Refining a nanobody against a Lactobacillus HicB antitoxin

The starting design is a nanobody that lies across strands and an acidic helix of its target, a HicB family antitoxin from a Lactobacillus type II toxin-antitoxin system. All structures and outcomes here are computed from a model of the interface, not measured.

Target: MIGWMVAYIIMKNYPVIAKEYDDDGHYFVVTSPNVQGMVVEGDTLDEAIEEASYDIADWFEVKGKIENAVDPSDWYLEDDEKLAYVPVNLINFYKKYGEAEEQ

Starting nanobody: QVQLVESGGGLVQPGGRLRLSCAASGFTLKIRKMQWYRQSPGTERELVAAILVGSDASDYGDSVKGRFTISRDNAKTTVYLEMNSLKPEDTATYYCSALEKRTRYWGRGTQVTVSS

Folding the sequences together gives this model.
Amino acid sequence: MIGWMVAYIIMKNYPVIAKEYDDDGHYFVVTSPNVQGMVVEGDTLDEAIEEASYDIADWFEVKGKIENAVDPSDWYLEDDEKLAYVPVNLINFYKKYGEAEEQ
Amino acid sequence: QVQLVESGGGLVQPGGRLRLSCAASGFTLKIRKMQWYRQSPGTERELVAAILVGSDASDYGDSVKGRFTISRDNAKTTVYLEMNSLKPEDTATYYCSALEKRTRYWGRGTQVTVSS
């Protein structure tokens, strides 16, 4: 019972905004009102989402605090923007901040 | 040897201005992103601003939006932080950070003190 509960807690999905560009080759930039100050890019949407997943996890680890995912249904999107979800692996956060209890 | 060197910190009155610089050198792979973080004693480290080296797309922490501007010098891998309308709560050590693939590098930091 506890093992699968821990695995469930380790991964969270965060809403992001992906903006497509075609001005110097084709690429995507990802930001999020949920994770302000996070900005990444990739040559494909999948690559940009992967960069965002690392960047969000790193941001939480630097802060020492996990932010909750918010409901993005009221976000305003421009014509060249779309909503995406980024799976974030929180295992390193819990290793860094959770291990002090065992000693 | 990878090196990030911050400069431009100092003491300033509330409402004042400062410009921080960060020069990056010794990177053998492409730097993807440069950032400013800050930290006061007894607080968590806070992301202030980030800029992507390729597109110059940028974003800011909520507490500094509209007051701070991140920019870079294309020729020298130097990043700037223009800091306007400074408040006592902006007092912190400001750290430059660079992301090379998945490896994050930090500068030593520069002190900014806003005193009334």

Numbering is sequential along each chain. The binder's CDR2 rests on the strands, with Leu52 against target Val39, Val40 and Glu41. Arg32 and Lys33 in CDR1 and Arg102 and Arg104 in CDR3 pair with target Glu51, Asp55 and Asp58, while framework residues cover target Trp59 and Val62. Each trial alters the best design so far, called the parent.

Trial 1 puts arginine in place of Gly54 in CDR2, and predicted binding is stronger. Glycine has no steady contact. Arginine forms salt bridges with target Asp24 and Asp43, hydrogen-bonds to the Asp24 backbone and lies against Tyr27 and Glu41. A long, positive side chain appears to suit this acidic patch, and the design becomes the parent.

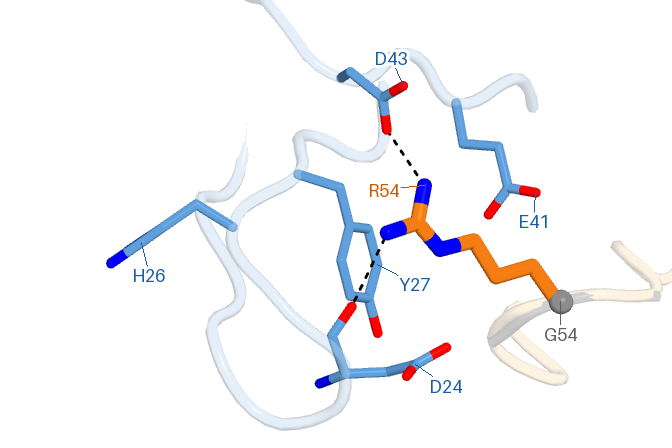
Arginine in place of Gly54 near target Asp24, Tyr27, Glu41 and Asp43, with the old side chain gray, the new orange and target residues blue. Only one of the repeated predictions is pictured each time, with dashes for its possible hydrogen bonds; the discussion ignores those that don't recur across predictions.

With arginine in place of Lys30 in CDR1, trial 2 ranks about level with the parent. The charge is conserved and neither side chain holds a contact with the target. The parent stays.

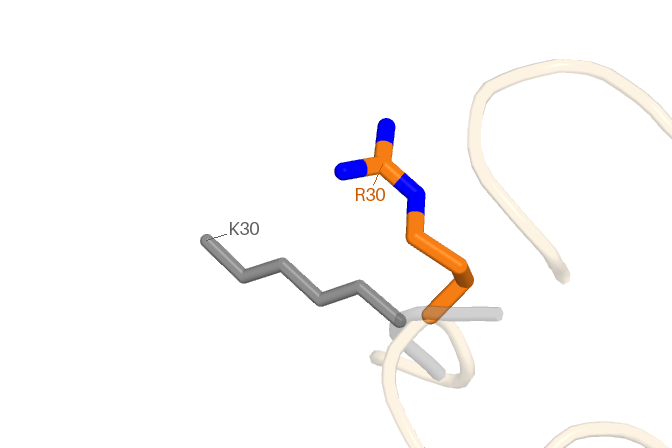
Arginine in place of Lys30, with no target residue close enough to draw.

In trial 3, tyrosine in place of Leu99 in CDR3 is expected to hurt. Leucine grazes target Asp55 and tyrosine only grazes Asp58, so the contacts offer little explanation. Leucine is kept.

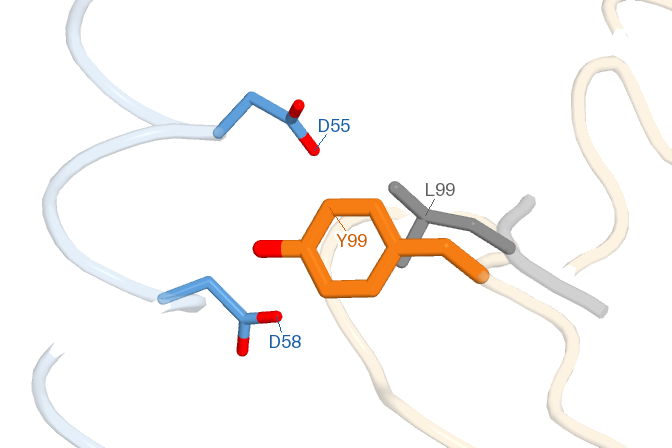
Tyrosine in place of Leu99, beside target Asp55 and Asp58.

Trial 4 combines valine in place of Lys33 in CDR1 with alanine in place of Asp59 in CDR2, and is predicted to bind worse. Lysine's salt bridge to target Asp55 disappears, as do the hydrogen bonds from lysine and aspartate to the backbone of target Val39 and Gly37, respectively. Nonpolar side chains cannot supply these bonds. Either loss could be responsible, and both replacements are dropped.

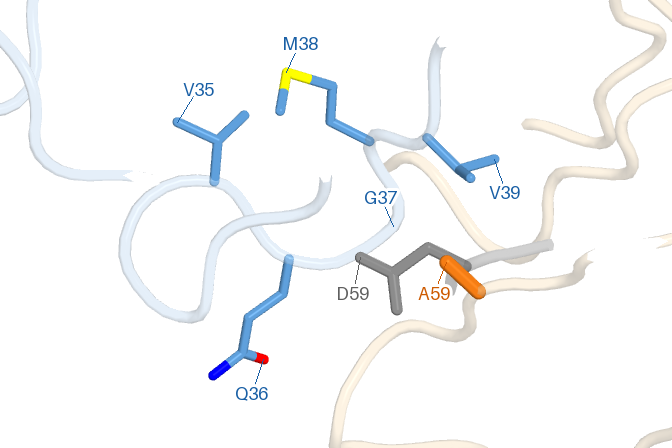
Alanine in place of Asp59, near target Gln36, Gly37 and Val39.

Trial 5 pairs isoleucine in place of Ala57 in CDR2 with tyrosine in place of Leu99, leaving predicted affinity about the same. Isoleucine adds target Tyr21 to alanine's contact with Val29, and tyrosine now rests against target Asp55 and Asp58. Since tyrosine alone ranks lower, isoleucine may be compensating. Neither is retained.

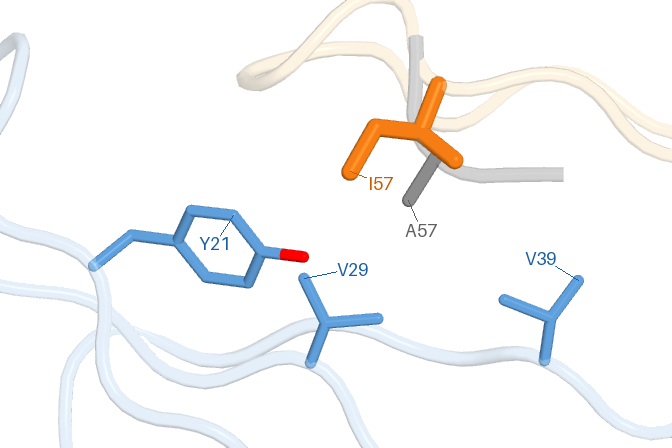
Isoleucine in place of Ala57, with target Tyr21, Val29 and Val39.

Valine in place of Ala57, alone in trial 6, is expected to help. Where alanine meets only target Val29, valine also reaches Tyr21 and Val39. Fuller coverage of this hydrophobic patch probably outweighs the loss of the binder's Ser55 hydrogen bond to target Glu41. Valine is carried forward.

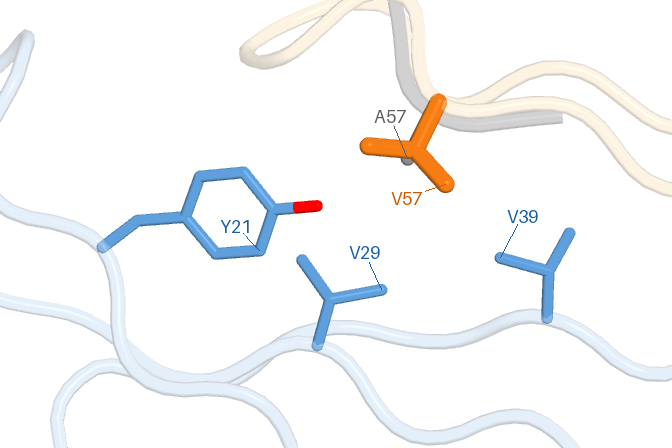
Valine in place of Ala57, with target Tyr21, Val29 and Val39.

Trial 7 has phenylalanine in place of Leu52 and valine in place of Asp59, both in CDR2, and ranks far lower. The parent's leucine sits on target Val29, Val39, Val40 and Glu41, and its aspartate bonds to target Gly37. The variant cannot be placed reliably, so its contacts offer no explanation. It is discarded.

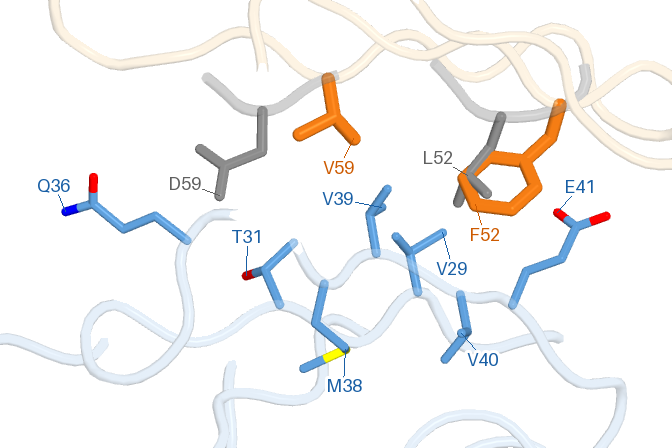
Phenylalanine in place of Leu52 and valine in place of Asp59, near target Val29, Gln36 and Val39.

For trial 8, tyrosine in place of Arg54 and isoleucine in place of Ser55 in CDR2 make predicted binding much weaker. Isoleucine keeps serine's contact with target Tyr27 and adds Glu41, but tyrosine holds none of arginine's contacts. Losing those salt bridges is a plausible cause, though it is not isolated. The parent stands.

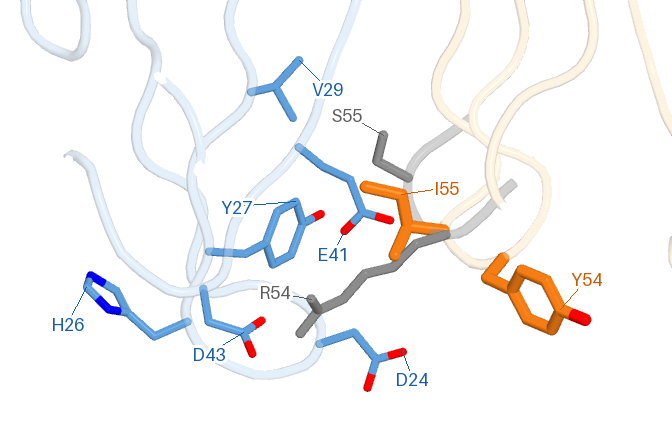
Tyrosine in place of Arg54 and isoleucine in place of Ser55, near target Asp24, Tyr27 and Asp43.

Predicted affinity is lower in trial 9, with leucine in place of Arg102 in CDR3. Leucine preserves the contact with target Tyr54 but cannot form the salt bridge to Glu51, which may matter in this parent. Arginine stays.

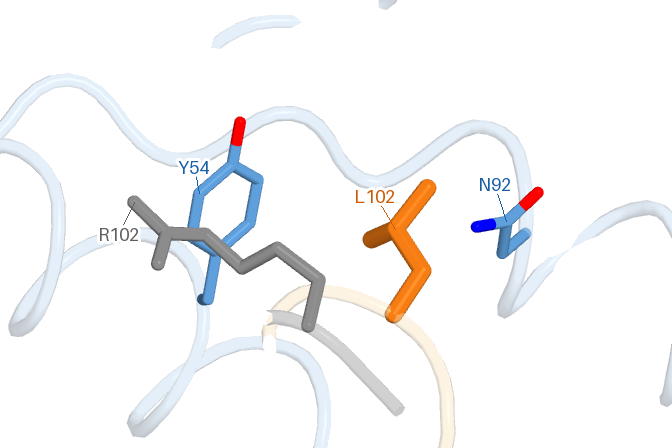
Leucine in place of Arg102 near target Tyr54 and Asn92, with the old binder laid onto the new pose.

Trial 10, with glycine in place of Leu52 and tyrosine in place of Asp59, is predicted to bind far worse. Lacking a side chain, glycine only brushes the strand that leucine covers. Tyrosine hydrogen-bonds to target Gln36 instead of Gly37, and the binder's Lys33 loses its bond to target Val39. The fit along the strand seems to loosen, and the pair is rejected.

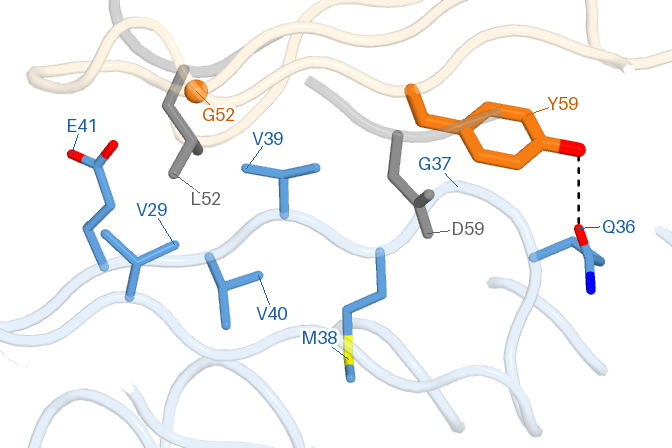
Glycine in place of Leu52 and tyrosine in place of Asp59, near target Gln36, Gly37 and Val39.

Tyrosine in place of Ser55 ranks lower in trial 11. The ring keeps the contact with target Tyr27 and adds Glu41, but the binder's Arg54 loses its hold on both, along with its bond to the target's Asp24 backbone. The bulkier residue probably displaces its neighbor, so serine remains.

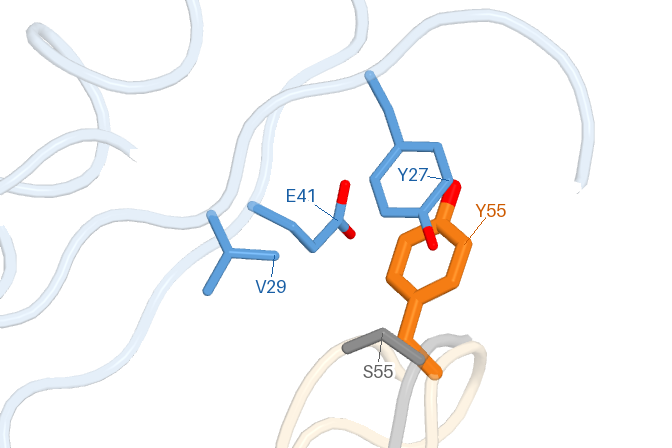
Tyrosine in place of Ser55, with target Tyr27, Val29 and Glu41.

In trial 12, phenylalanine in place of Val57 and asparagine in place of Arg104 in CDR3 are expected to hurt greatly. Phenylalanine touches target Tyr21 and Val29 but loses Val39, and asparagine reduces the salt bridge with target Asp58 to a hydrogen bond. The binder's Arg54 and Asp59 also lose contacts, suggesting that the ring may disturb CDR2. Neither replacement is kept.

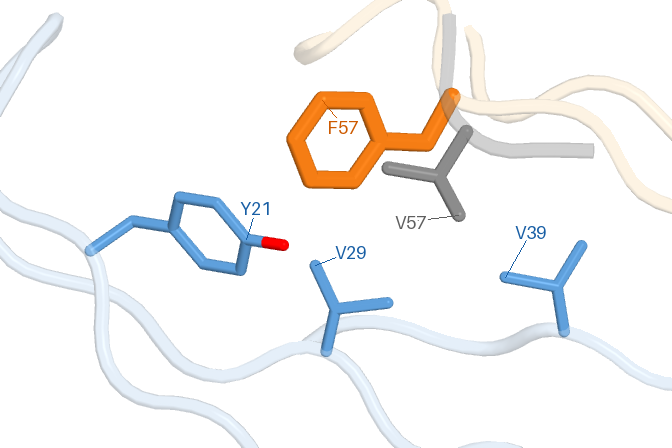
Phenylalanine in place of Val57, with target Tyr21, Val29 and Val39.

Trial 13 uses isoleucine in place of Leu52 and phenylalanine in place of Asp59, and predicted binding is weaker. Isoleucine, branched nearer its backbone, misses target Val29. Phenylalanine leans on target Gln36, and the bonds from binder Asp59 and Tyr60 to target Gly37 vanish. Either change could account for the result, and the parent is unchanged.

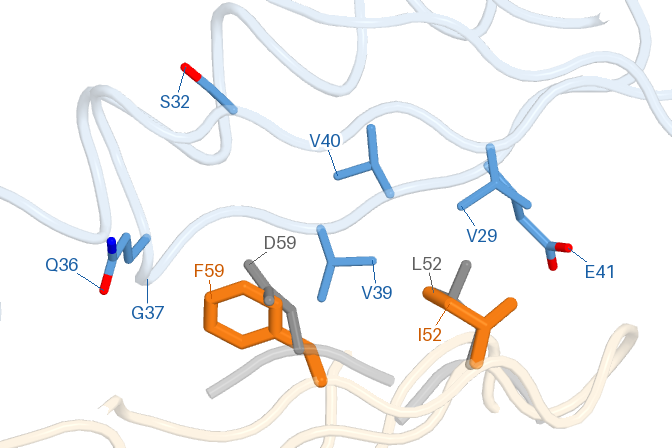
Isoleucine in place of Leu52 and phenylalanine in place of Asp59, near target Val29, Gln36 and Gly37.

With proline in place of Arg102 and asparagine in place of Arg104, trial 14 is predicted to bind better. Neither new residue has a steady contact. The salt bridges to target Glu51 and Asp58 go, as does framework packing on target Trp59 and Val62, so these changes do not explain the gain. Proline may reshape CDR3, whose Lys101 pairs with target Glu47 and Glu51 in this design. It becomes the parent.

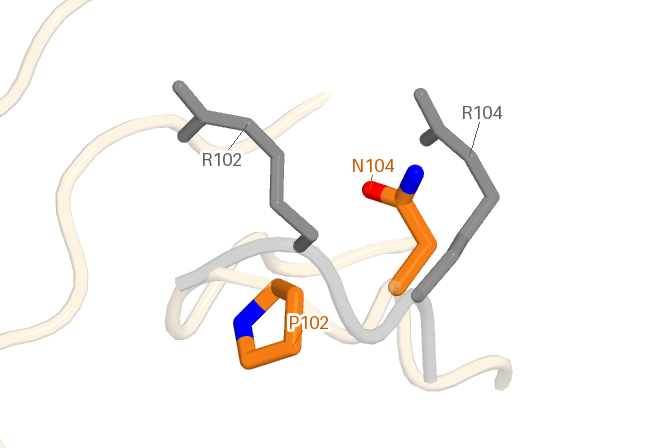
Proline in place of Arg102 and asparagine in place of Arg104, with the old binder laid onto the new pose and no target residue close enough to draw.

Trial 15 places isoleucine in place of Val57 and glycine in place of Lys101 in CDR3, and predicted affinity is lower. Isoleucine trades target Val29 for Tyr21, while glycine forfeits the salt bridges to target Glu47 and Glu51. Because isoleucine seems tolerated in trial 5, the lost charge is the likelier cause. Both are set aside.

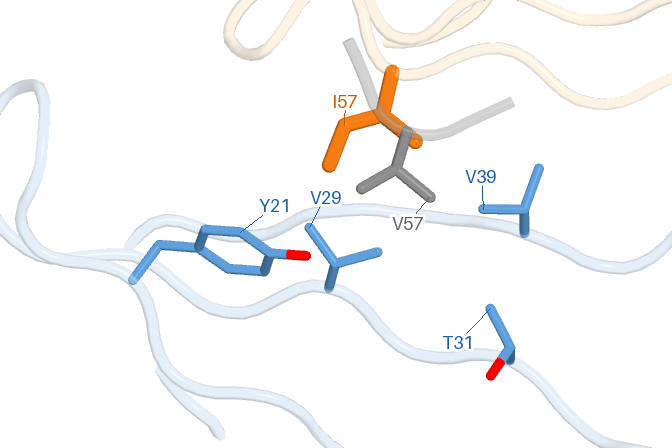
Isoleucine in place of Val57, near target Tyr21, Val29 and Val39.

Valine in place of Leu52 and methionine in place of Val57 rank far lower in trial 16. The shorter valine misses target Val29, while methionine keeps its own contact with Val29 and adds Tyr21. New backbone hydrogen bonds from CDR2 to target Glu41 evidently do not compensate, and the contacts leave the size of the drop unexplained. The parent is retained.

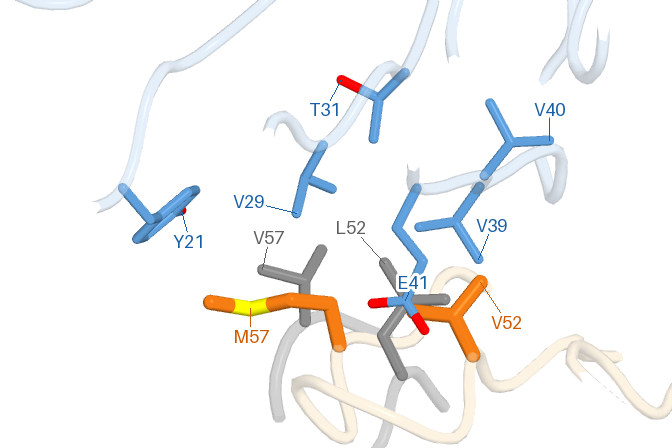
Valine in place of Leu52 and methionine in place of Val57, near target Tyr21, Val29 and Val39.

Trial 17 brings arginine in place of Lys30 together with glycine in place of Asp56 in CDR2, and predicted binding is stronger. Unlike lysine, arginine here forms salt bridges with target Glu41 and Asp43. Position 56 has no steady contact before or after, but removing its negative charge may ease the approach to an acidic surface. Arginine alone makes no clear difference in trial 2, in an earlier parent, so the credit belongs to the pair. Both are kept.

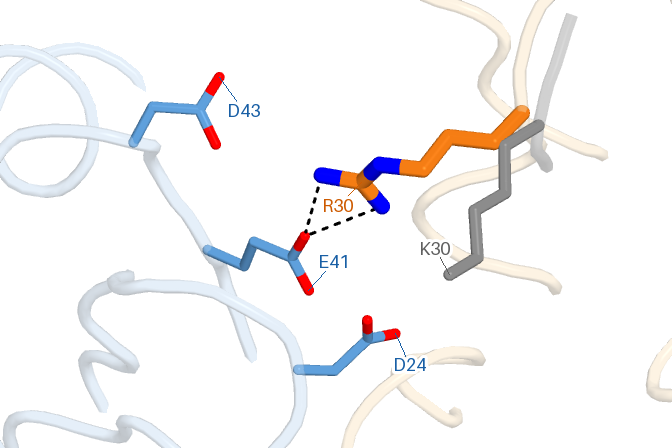
Arginine in place of Lys30, with target Asp24, Glu41 and Asp43.

This design is the best overall and is predicted to bind far better than the start, with a confidently modelled interface. Its replacements are Arg30, Arg54, Gly56, Val57, Pro102 and Asn104.

Final nanobody: QVQLVESGGGLVQPGGRLRLSCAASGFTLRIRKMQWYRQSPGTERELVAAILVRSGVSDYGDSVKGRFTISRDNAKTTVYLEMNSLKPEDTATYYCSALEKPTNYWGRGTQVTVSS

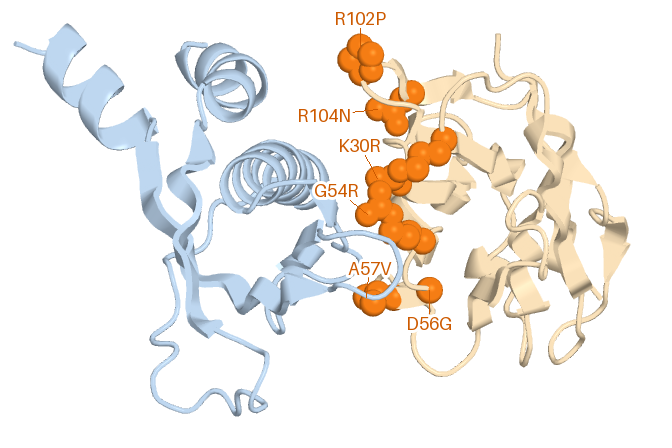
The final complex, with the target pale blue, the binder pale orange and side chains that differ from the start as orange spheres.

The predictions favor a binder that offers positive side chains to this target's acids. Binder Arg54 has the clearest support, and with Arg30 and Arg32 it engages target Asp24, Glu41, Asp43 and Glu47. Binder Lys33 and Lys101 serve the helix at Glu47, Glu51 and Asp55. Not every salt bridge is needed, since proline and asparagine together are favored over the arginines at binder positions 102 and 104.

On the hydrophobic strands around target Val29 and Val39, the predictions favor moderate aliphatic side chains, leucine at binder position 52 and valine at 57, with Asp59 bonding to the target's Gly37 backbone. Every variant that changes Leu52 or Asp59 ranks lower, although each carries a second replacement. The changes to avoid are bulky rings at binder positions 52, 55, 57 and 59, and loss of the positive charge at 33, 54 or 101.